# Mutating an antibody Fv against RstA

The target is the DNA-binding transcriptional regulator RstA from Enterobacteriaceae, possibly just one domain of it.

Target sequence: MNTIVFVEDDAEVGSLIAAYLAKHDMQVTVEPRGDQAEETILRENPDLVLLDIMLPGKDGMTICRDLRAKWSGPIVLLTSPR

Starting Fv, numbered sequentially along each chain: VH: QVQLKESGPGLVAPSQSLSITCTVSGFSLTSYQVNWVRQPPGKGLEWLGMIYPNGDTAYNSALKSRLSISKDNSKSQVFLKMNSLHTDDTARYYCARLFSNRLDYWGQGTTLTVSS VL: DIQMTQSPASLSASVGETVTITCRASGNIEALLAWYQQKQGKSPQLLVYYASVLEDGVPSRFSGSGSGTQYSLKINSLQPEDFGSYYCQHQSSSPATFGGGTKLEIK

Here is the predicted structure of the unmutated complex.
């Protein structure tokens, strides 16, 4: 497992987790926009998606549902208490 | 070990076309984006475009009508084509790998001179 | 398209001084910003990504900061090997534009 798309709108959380994973040789593309997540995931074709449920606009459950028609890789849904 | 190397014609006349090949090693083009960047003599870096793992492309808006990026995953090669060359296209052309929202490895670049 | 405005365009400083280079984005780039160093005649080299994370092997005298539309690269205790050009680049959307660059000259 080498490539991850992390869908997270909070820049502080996104950069912190992505930097941690990158130091362990995981490629993490941070996508802060829920309305761009599907396109980013299809274009990057990652080994894993980390997907925050609580996104402004298009929520993570909707993204997951829409994505499953087109992409079959593993998705981990995250809750993000703020 | 990750490497990228650009190979191009060196000198081309105006109105002709440019074709530059980026040969990569140490990573798969099915997992990583490759970006193209140029630098005119004495000037800054200009992003030209990119190709995604799935083959989709994106381009610099000002140059989009003249640019084409493609790849051959099995040969580990990315191709940049630019049509209708002007003397202003004289620059050093780089390919670079995207890793975690940054360009972590760059080729040495290849110089294109557009001159009659 | 998001434009990156980098300042200053050139800067002279002495060894041991602290310098700061800034980039302003025309829209929120969500801290998806990288800094590169380019020495005369060489390819650019990555220094900082996600606005503030140092690439492995980059000296700790380099630091990045910022959020939203405003970002900075700071070099503490400037060394002779630090002169060259510096560029910011956002990665929040396509096109992934660069700042205009800063030429750092050592007095």
């Amino acid at each position: 497992m080498n490539t991850i798309v992390f869908v997270e709108d909070d820049a502080e959380v996104g950069s912190l987790i992505a930097a941690y994973l990158a130091k362990h040789d995981m490629q993490v593309t941070v996508e802060p926009r829920g309305d761009q997540a599907e396109e980013t995931i299809l274009r990057e074709n990652p080994d894993l998606v980390l997907l925050d449920i609580m996104l402004p606009g298009k929520d993570g459950m909707t993204i997951c549902r829409d994505l499953r028609a087109k992409w079959s890789g593993p998705i981990v849904l995250l809750t993000s208490p703020r | 070990q990750v490497q990228l190397k650009e190979s191009g014609p060196g000198l081309v006349a105006p109105s002709q076309s440019l074709s530059i090949t980026c040969t990569v090693s140490g990573f798969s083009l099915t997992s990583y984006q490759v970006n193209w960047v140029r630098q005119p003599p004495g000037k800054g870096l200009e992003w030209l475009g990119m190709i995604y793992p799935n083959g989709d492309t994106a381009y610099n808006s000002a140059l989009k009508s003249r640019l084409s990026i493609s790849k051959d995953n099995s040969k580990s090669q990315v191709f940049l084509k630019m049509n209708s060359l002007h003397t202003d296209d004289t620059a050093r052309y780089y390919c670079a790998r995207l890793f975690s929202n940054r360009l972590d490895y760059w080729g040495q670049g290849t110089t294109l001179t557009v001159s009659s | 398209d998001i434009q990156m405005t980098q300042s200053p365009a050139s800067l002279s400083a002495s060894v041991g001084e602290t310098v700061t280079i800034t980039c302003r984005a025309s829209g929120n780039i969500e801290a998806l910003l990288a800094w590169y160093q380019q020495k005369q005649g060489k390819s650019p080299q990555l220094l900082v990504y996600y606005a503030s994370v140092l690439e492995d092997g980059v000296p700790s005298r380099f630091s990045g900061s910022g959020s939203g539309t405003q970002y900075s690269l700071k070099i503490n205790s400037l060394q002779p090997e630090d002169f060259g050009s510096y560029y910011c680049q956002h990665q929040s959307s396509s096109p992934a534009t660069f700042g205009g660059g800063t030429k750092l000259e050592i007095k």

Nothing here has been measured: every structure and every effect on binding comes from a prediction model.

1. Heavy-chain D56E/S100A is a predicted setback. In the reference, the best design so far, D56 in CDR-H2 forms a salt bridge with target R43, and S100 in CDR-H3 hydrogen-bonds to the backbone of target V28. Glutamate keeps the charge but reaches further, while alanine drops the hydroxyl. The model cannot place this mutant reliably, and either mutation could be responsible.

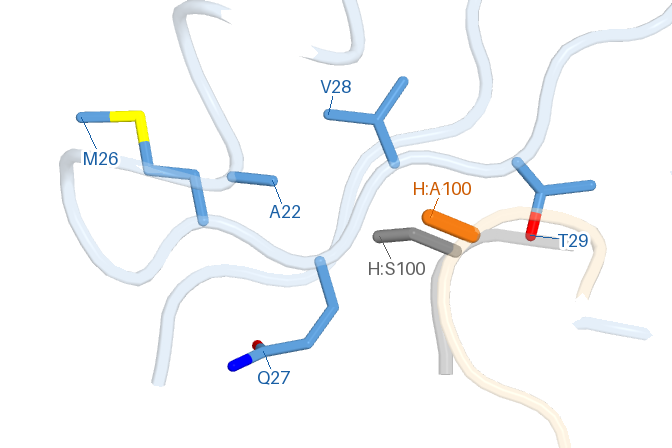
Heavy-chain S100A near target Q27, V28 and T29, with the old side chain in gray, the new one in orange and target residues in blue. Dashes in these pictures mark polar contacts in a single prediction; a bond that most other predictions lack is treated as absent in the text.

2. Engineered into the reference, light-chain Y49R loosens predicted binding. This framework position only grazes target A19, whether it holds tyrosine or arginine, so the contacts don't explain the loss. A flexible, positively charged side chain may simply suit the spot less well than an aromatic ring.

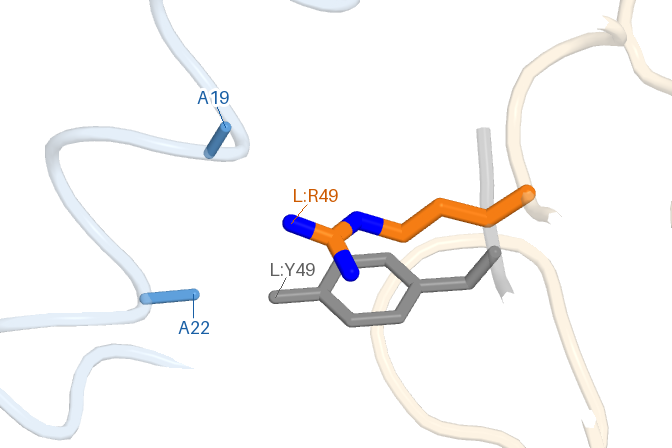
Light-chain Y49R beside target A19 and A22.

3. For heavy-chain Q33Y with light-chain A31S, the model expects binding to fall sharply. Q33 in CDR-H1 packs against target E44 and hydrogen-bonds to it, whereas A31 in CDR-L1 just brushes target A11. The mutant has no dependable pose. Replacing a well-placed amide with a bulky ring is the likelier culprit, though neither mutation is tested alone.

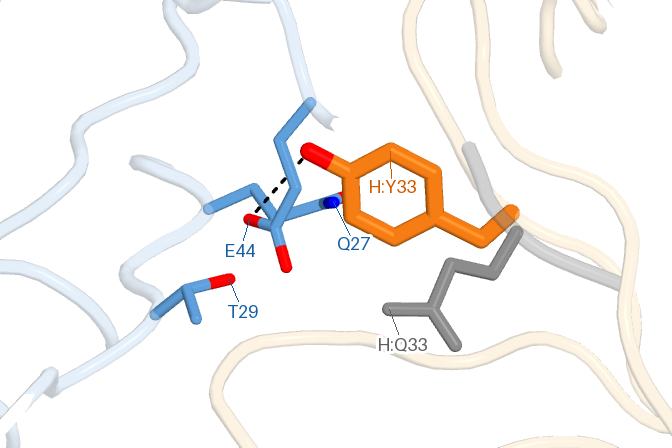
Heavy-chain Q33Y with target Q27, T29 and E44.

4. Heavy-chain F99P comes out as a predicted improvement. The CDR-H3 phenylalanine lies against target M26 and Q27, and proline keeps only the Q27 contact. Over in CDR-H2, heavy-chain N54 gains packing against target L42 and a hydrogen bond to its backbone. Proline restricts the loop's shape, which may let the heavy chain seat better. This mutant becomes the reference.

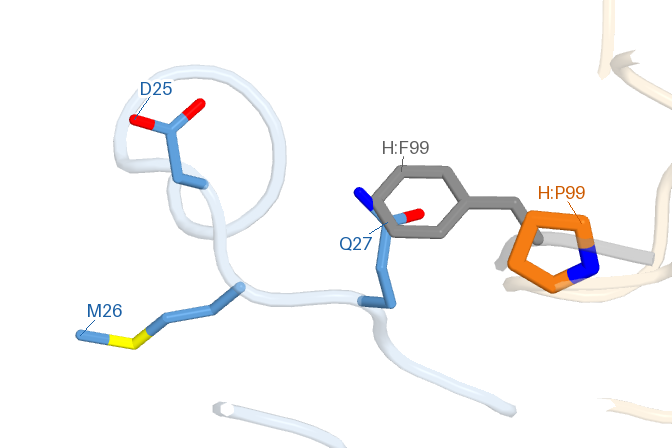
Heavy-chain F99P next to target D25, M26 and Q27.

5. Introducing heavy-chain N54D/S100V greatly weakens modelled binding. N54 hydrogen-bonds to the backbone of target L42 and R43 and packs against both, while S100 bonds to the backbone of target V28. Neither aspartate nor valine has a side chain that can donate a hydrogen bond to a backbone carbonyl. That could explain why no convincing pose emerges, but the two effects cannot be separated.

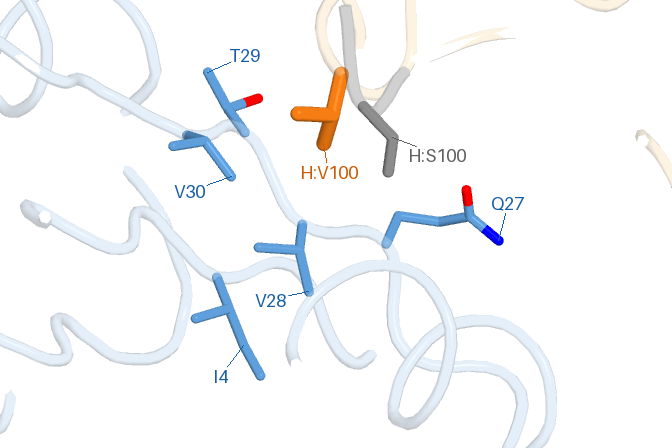
Heavy-chain S100V laid onto the earlier design's pose, near target Q27, V28, T29 and V30.

6. With heavy-chain Y52E, binding is expected to drop steeply. Y52 in CDR-H2 packs against target R43 and hydrogen-bonds to it. Glutamate might seem a natural partner for arginine, yet the model finds no trustworthy arrangement for the mutant. Heavy-chain D56 already supplies a negative charge, so R43 probably gains more from a broad ring to lie against than from a second acid.

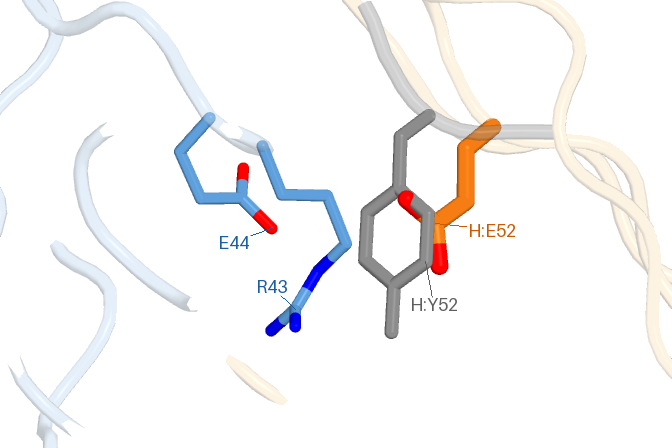
Heavy-chain Y52E beside target R43 and E44.

7. Heavy-chain R102M is a neutral change in the prediction. The CDR-H3 arginine hydrogen-bonds to target Q27, while methionine makes no lasting contact with the target. Heavy-chain N54 also loses its packing against target L42. Both interactions appear dispensable, but removing them brings no gain, so the reference keeps R102.

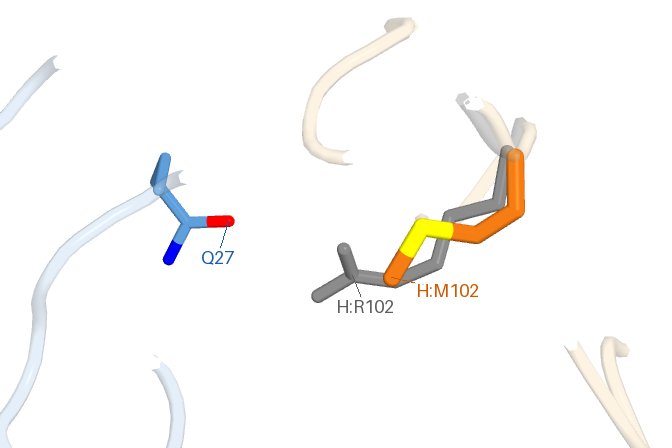
Heavy-chain R102M with target Q27.

8. Added to the reference, light-chain E30Y tightens predicted binding. Both side chains at this CDR-L1 position pack against target P32, but an aromatic face is generally a better partner for a proline ring than a carboxylate is. Two more light-chain contacts appear, L32 with target V30 and Y50 with target A19, suggesting a closer fit overall. Y30 is carried forward.

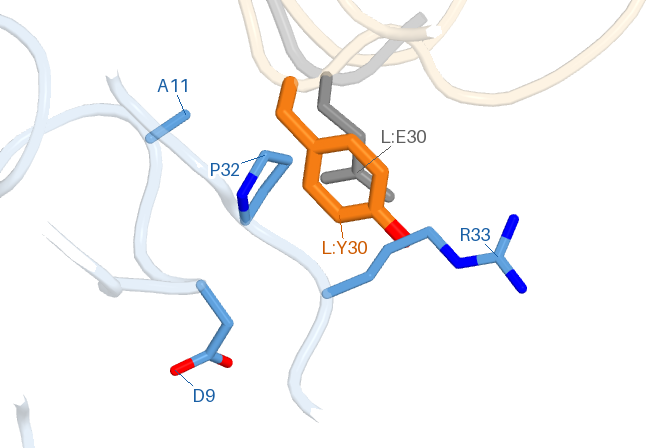
Light-chain E30Y among target D9, A11, P32 and R33.

9. For heavy-chain D56N, the model expects a large fall in binding. Asparagine is nearly the same shape as aspartate but uncharged. The salt bridge to target R43 disappears, and the side chain now hardly reaches that residue. Further away, heavy-chain S100 loses a backbone-to-backbone hydrogen bond with target V28, and light-chain Y50 loses its contact with target A19. The charge pair seems to steady the whole interface.

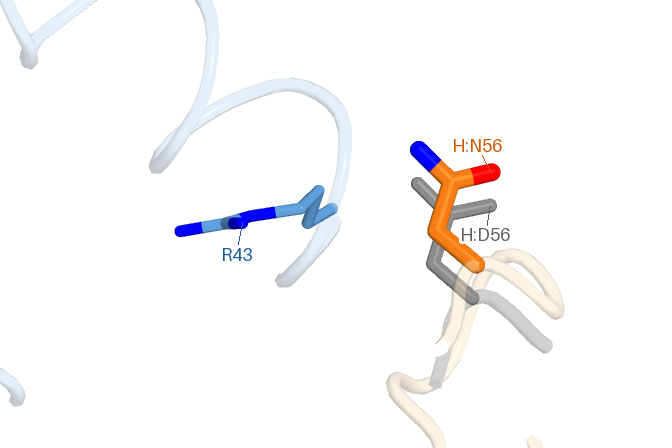
Heavy-chain D56N facing target R43.

10. Heavy-chain P53A is a major predicted setback. Proline and alanine both pack against target E44, so the contacts offer no explanation. One possibility is that the rigid proline shapes CDR-H2, holding its neighbors Y52, N54 and D56 in position around target R43.

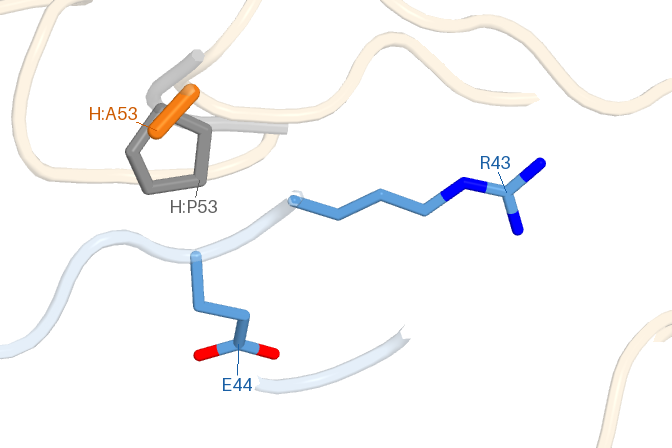
Heavy-chain P53A next to target R43 and E44.

11. Placed in the reference, heavy-chain S100E weakens computed binding. Serine makes two hydrogen bonds to the backbone of target V28, one from its own backbone and one from its hydroxyl. Glutamate makes neither and just packs against target Q27 and V28. Light-chain Y30 picks up target R33, but light-chain Y50 and V53 lose target A19, and light-chain D56 loses its salt bridge with target K23. The longer side chain probably nudges the Fv out of position.

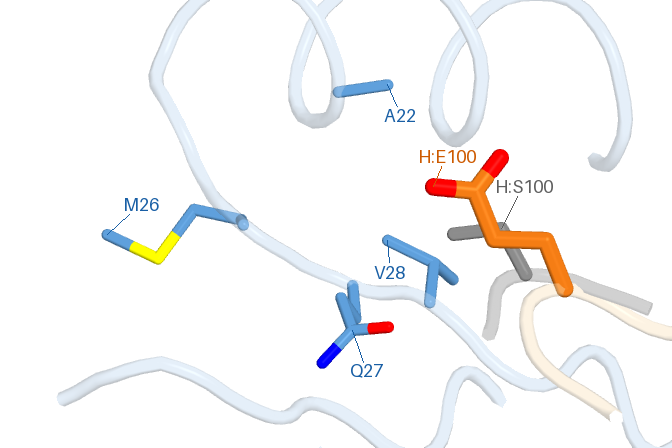
Heavy-chain S100E with target A22, M26, Q27 and V28.

12. With light-chain Y30K/Y49K, binding is expected to fall a long way. In the reference, Y30 rests on target P32, and Y49 sits at the fringe of target A22 and K23. The mutant cannot be docked with confidence. It removes two rings and adds two positive charges, potentially near target R33 and K23, so lost packing and repulsion are both plausible. Neither lysine can be blamed individually.

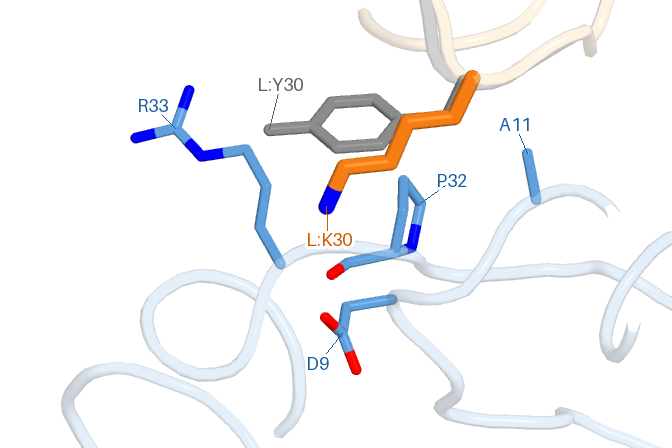
Light-chain Y30K laid onto the earlier design's pose, near target D9, A11, P32 and R33.

13. Light-chain Y30F/A31N is an improvement, according to the model. Phenylalanine keeps the contact with target P32 and also packs against target R33, so the tyrosine hydroxyl looks unnecessary. N31 packs against target A11, which alanine only skimmed, and the backbone of light-chain S92 gains a hydrogen bond to target R33. The credit belongs to the pair, and both mutations enter the reference.

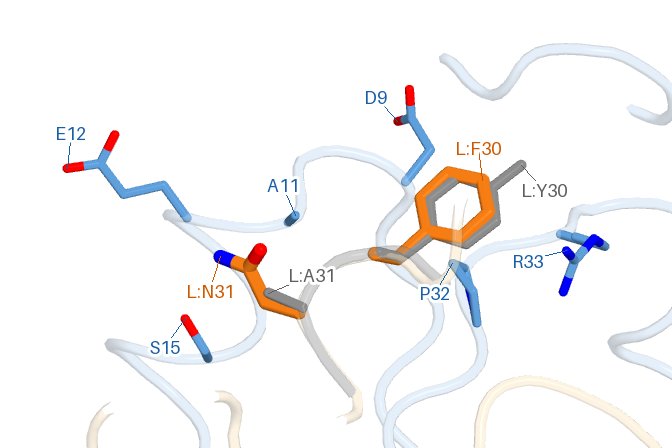
Light-chain Y30F/A31N with target A11, E12, P32 and R33.

14. Built into the reference, heavy-chain N101Q strengthens predicted binding. The CDR-H3 asparagine hydrogen-bonds to the backbone of target V30. Glutamine keeps that bond and also packs against target T29 and V30, while the backbone of heavy-chain S31 gains a hydrogen bond to target Q27. The extra methylene seems to let the same amide group lie more snugly along the target's strand. This is the new reference.

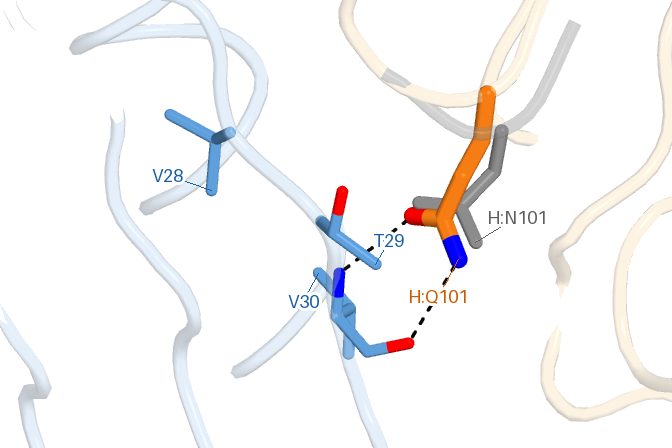
Heavy-chain N101Q along target V28, T29 and V30.

15. For light-chain Y49F, the model expects binding to hold. Tyrosine makes only glancing contact with target A22 and K23, and phenylalanine with A22 alone. The hydroxyl evidently adds little. Set beside the loss with Y49R, this suggests that the position prefers an uncharged ring. The reference keeps Y49.

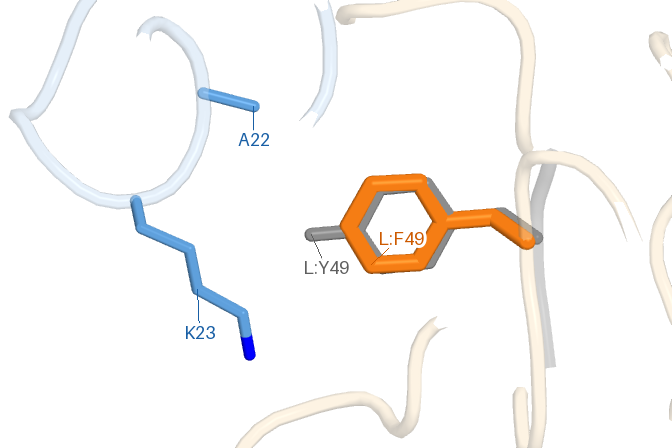
Light-chain Y49F beside target A22 and K23.

16. Heavy-chain S100R is a severe predicted setback. Arginine spreads across target Q27, T29 and E44, but gives up both of serine's hydrogen bonds to the backbone of target V28. The bond from heavy-chain S31 to target Q27 goes too. Long side chains of either charge have now done worse here, which points to a need for a small hydrogen-bond donor close to the strand.

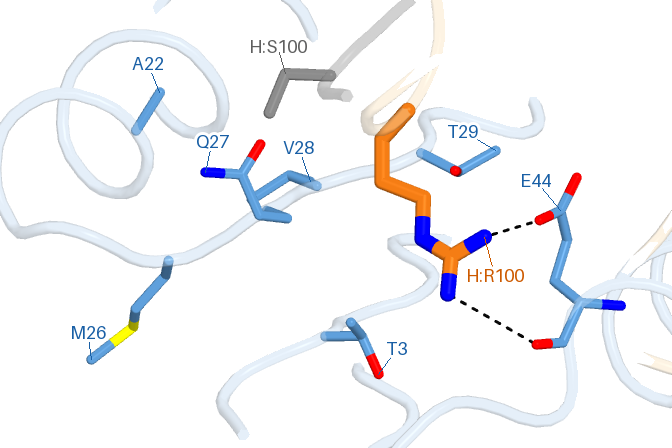
Heavy-chain S100R with target Q27, V28, T29 and E44.

17. Engineered into the reference, light-chain F30M/Y50K drastically loosens modelled binding. F30 covers target P32. Y50 in CDR-L2 packs against target S15, A18 and A19 on a helix and V30 on the strand, and hydrogen-bonds to the backbone of target V28. No reliable pose remains once both rings are gone. Lysine seems a poor substitute for such a well-connected tyrosine, though the methionine may contribute as well.

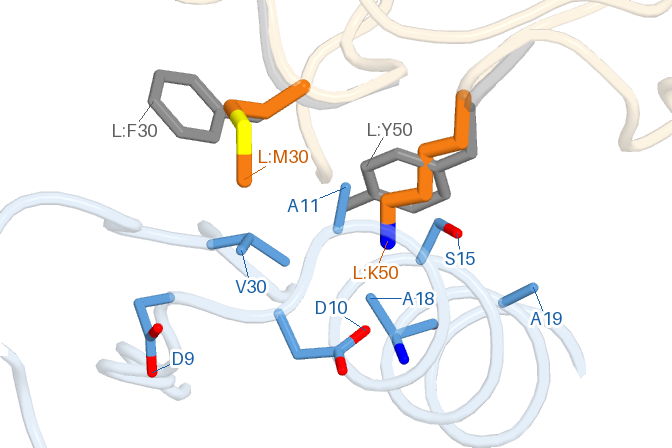
Light-chain F30M/Y50K laid onto the earlier design's pose, with target A11, S15, A18, A19 and V30.

18. With heavy-chain Y32T, binding is expected to stay about level. The CDR-H1 tyrosine packs against target Q27, and threonine keeps that contact while adding a hydrogen bond to it. The new bond may just offset the smaller surface, and the reference is unchanged.

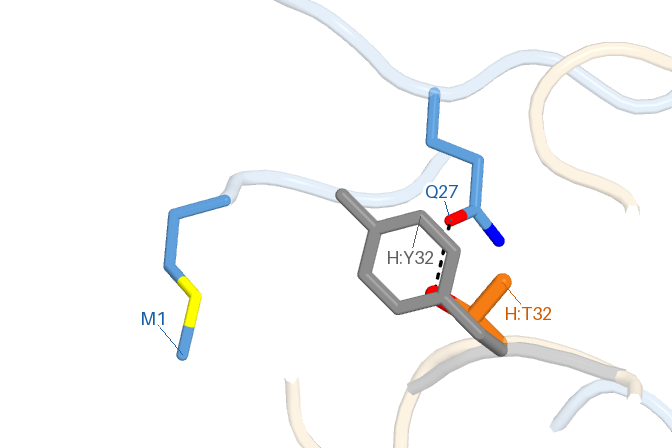
Heavy-chain Y32T near target M1 and Q27.

The best design overall is mutant 14, which carries heavy-chain F99P/N101Q and light-chain E30F/A31N relative to the start. It is predicted to bind far better than the starting Fv, and the model is confident of its interface.

Final sequence: VH: QVQLKESGPGLVAPSQSLSITCTVSGFSLTSYQVNWVRQPPGKGLEWLGMIYPNGDTAYNSALKSRLSISKDNSKSQVFLKMNSLHTDDTARYYCARLPSQRLDYWGQGTTLTVSS VL: DIQMTQSPASLSASVGETVTITCRASGNIFNLLAWYQQKQGKSPQLLVYYASVLEDGVPSRFSGSGSGTQYSLKINSLQPEDFGSYYCQHQSSSPATFGGGTKLEIK

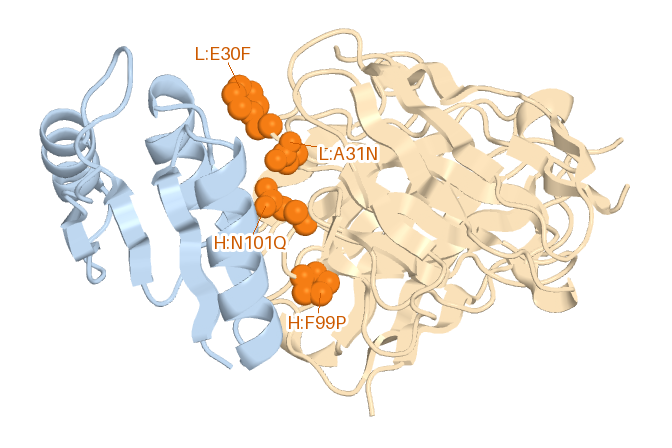
The whole final complex, with the target in pale blue, the Fv in pale orange and the side chains that differ from the start as orange spheres.

So what does RstA want from a binder? Along the target strand from Q27 to V30, the predictions favor hydrogen bonds to the backbone, supplied by a small serine at heavy-chain 100, a glutamine at heavy-chain 101 and a tyrosine at light-chain 50 that also covers the neighboring helix. Proline does better than phenylalanine at heavy-chain 99.

Around target L42, R43 and E44, they favor leaving the heavy chain as it is, with the aromatic Y52, the rigid P53 and the acidic D56. The amides Q33 and N54 also look worth keeping, although each is only changed as part of a pair. At target P32, they favor an aromatic ring at light-chain 30, best of all phenylalanine together with N31, which packs against target A11 and hydrogen-bonds to target E12 in the final model. Light-chain D56 adds a salt bridge to target K23.

The predictions argue against long, charged side chains at heavy-chain 100, neutralizing heavy-chain D56, removing the proline at heavy-chain 53, and trading interface rings for charged residues. The room to vary lies at heavy-chain 32 and 102 and light-chain 49, where threonine, methionine and phenylalanine, respectively, leave expected binding about the same.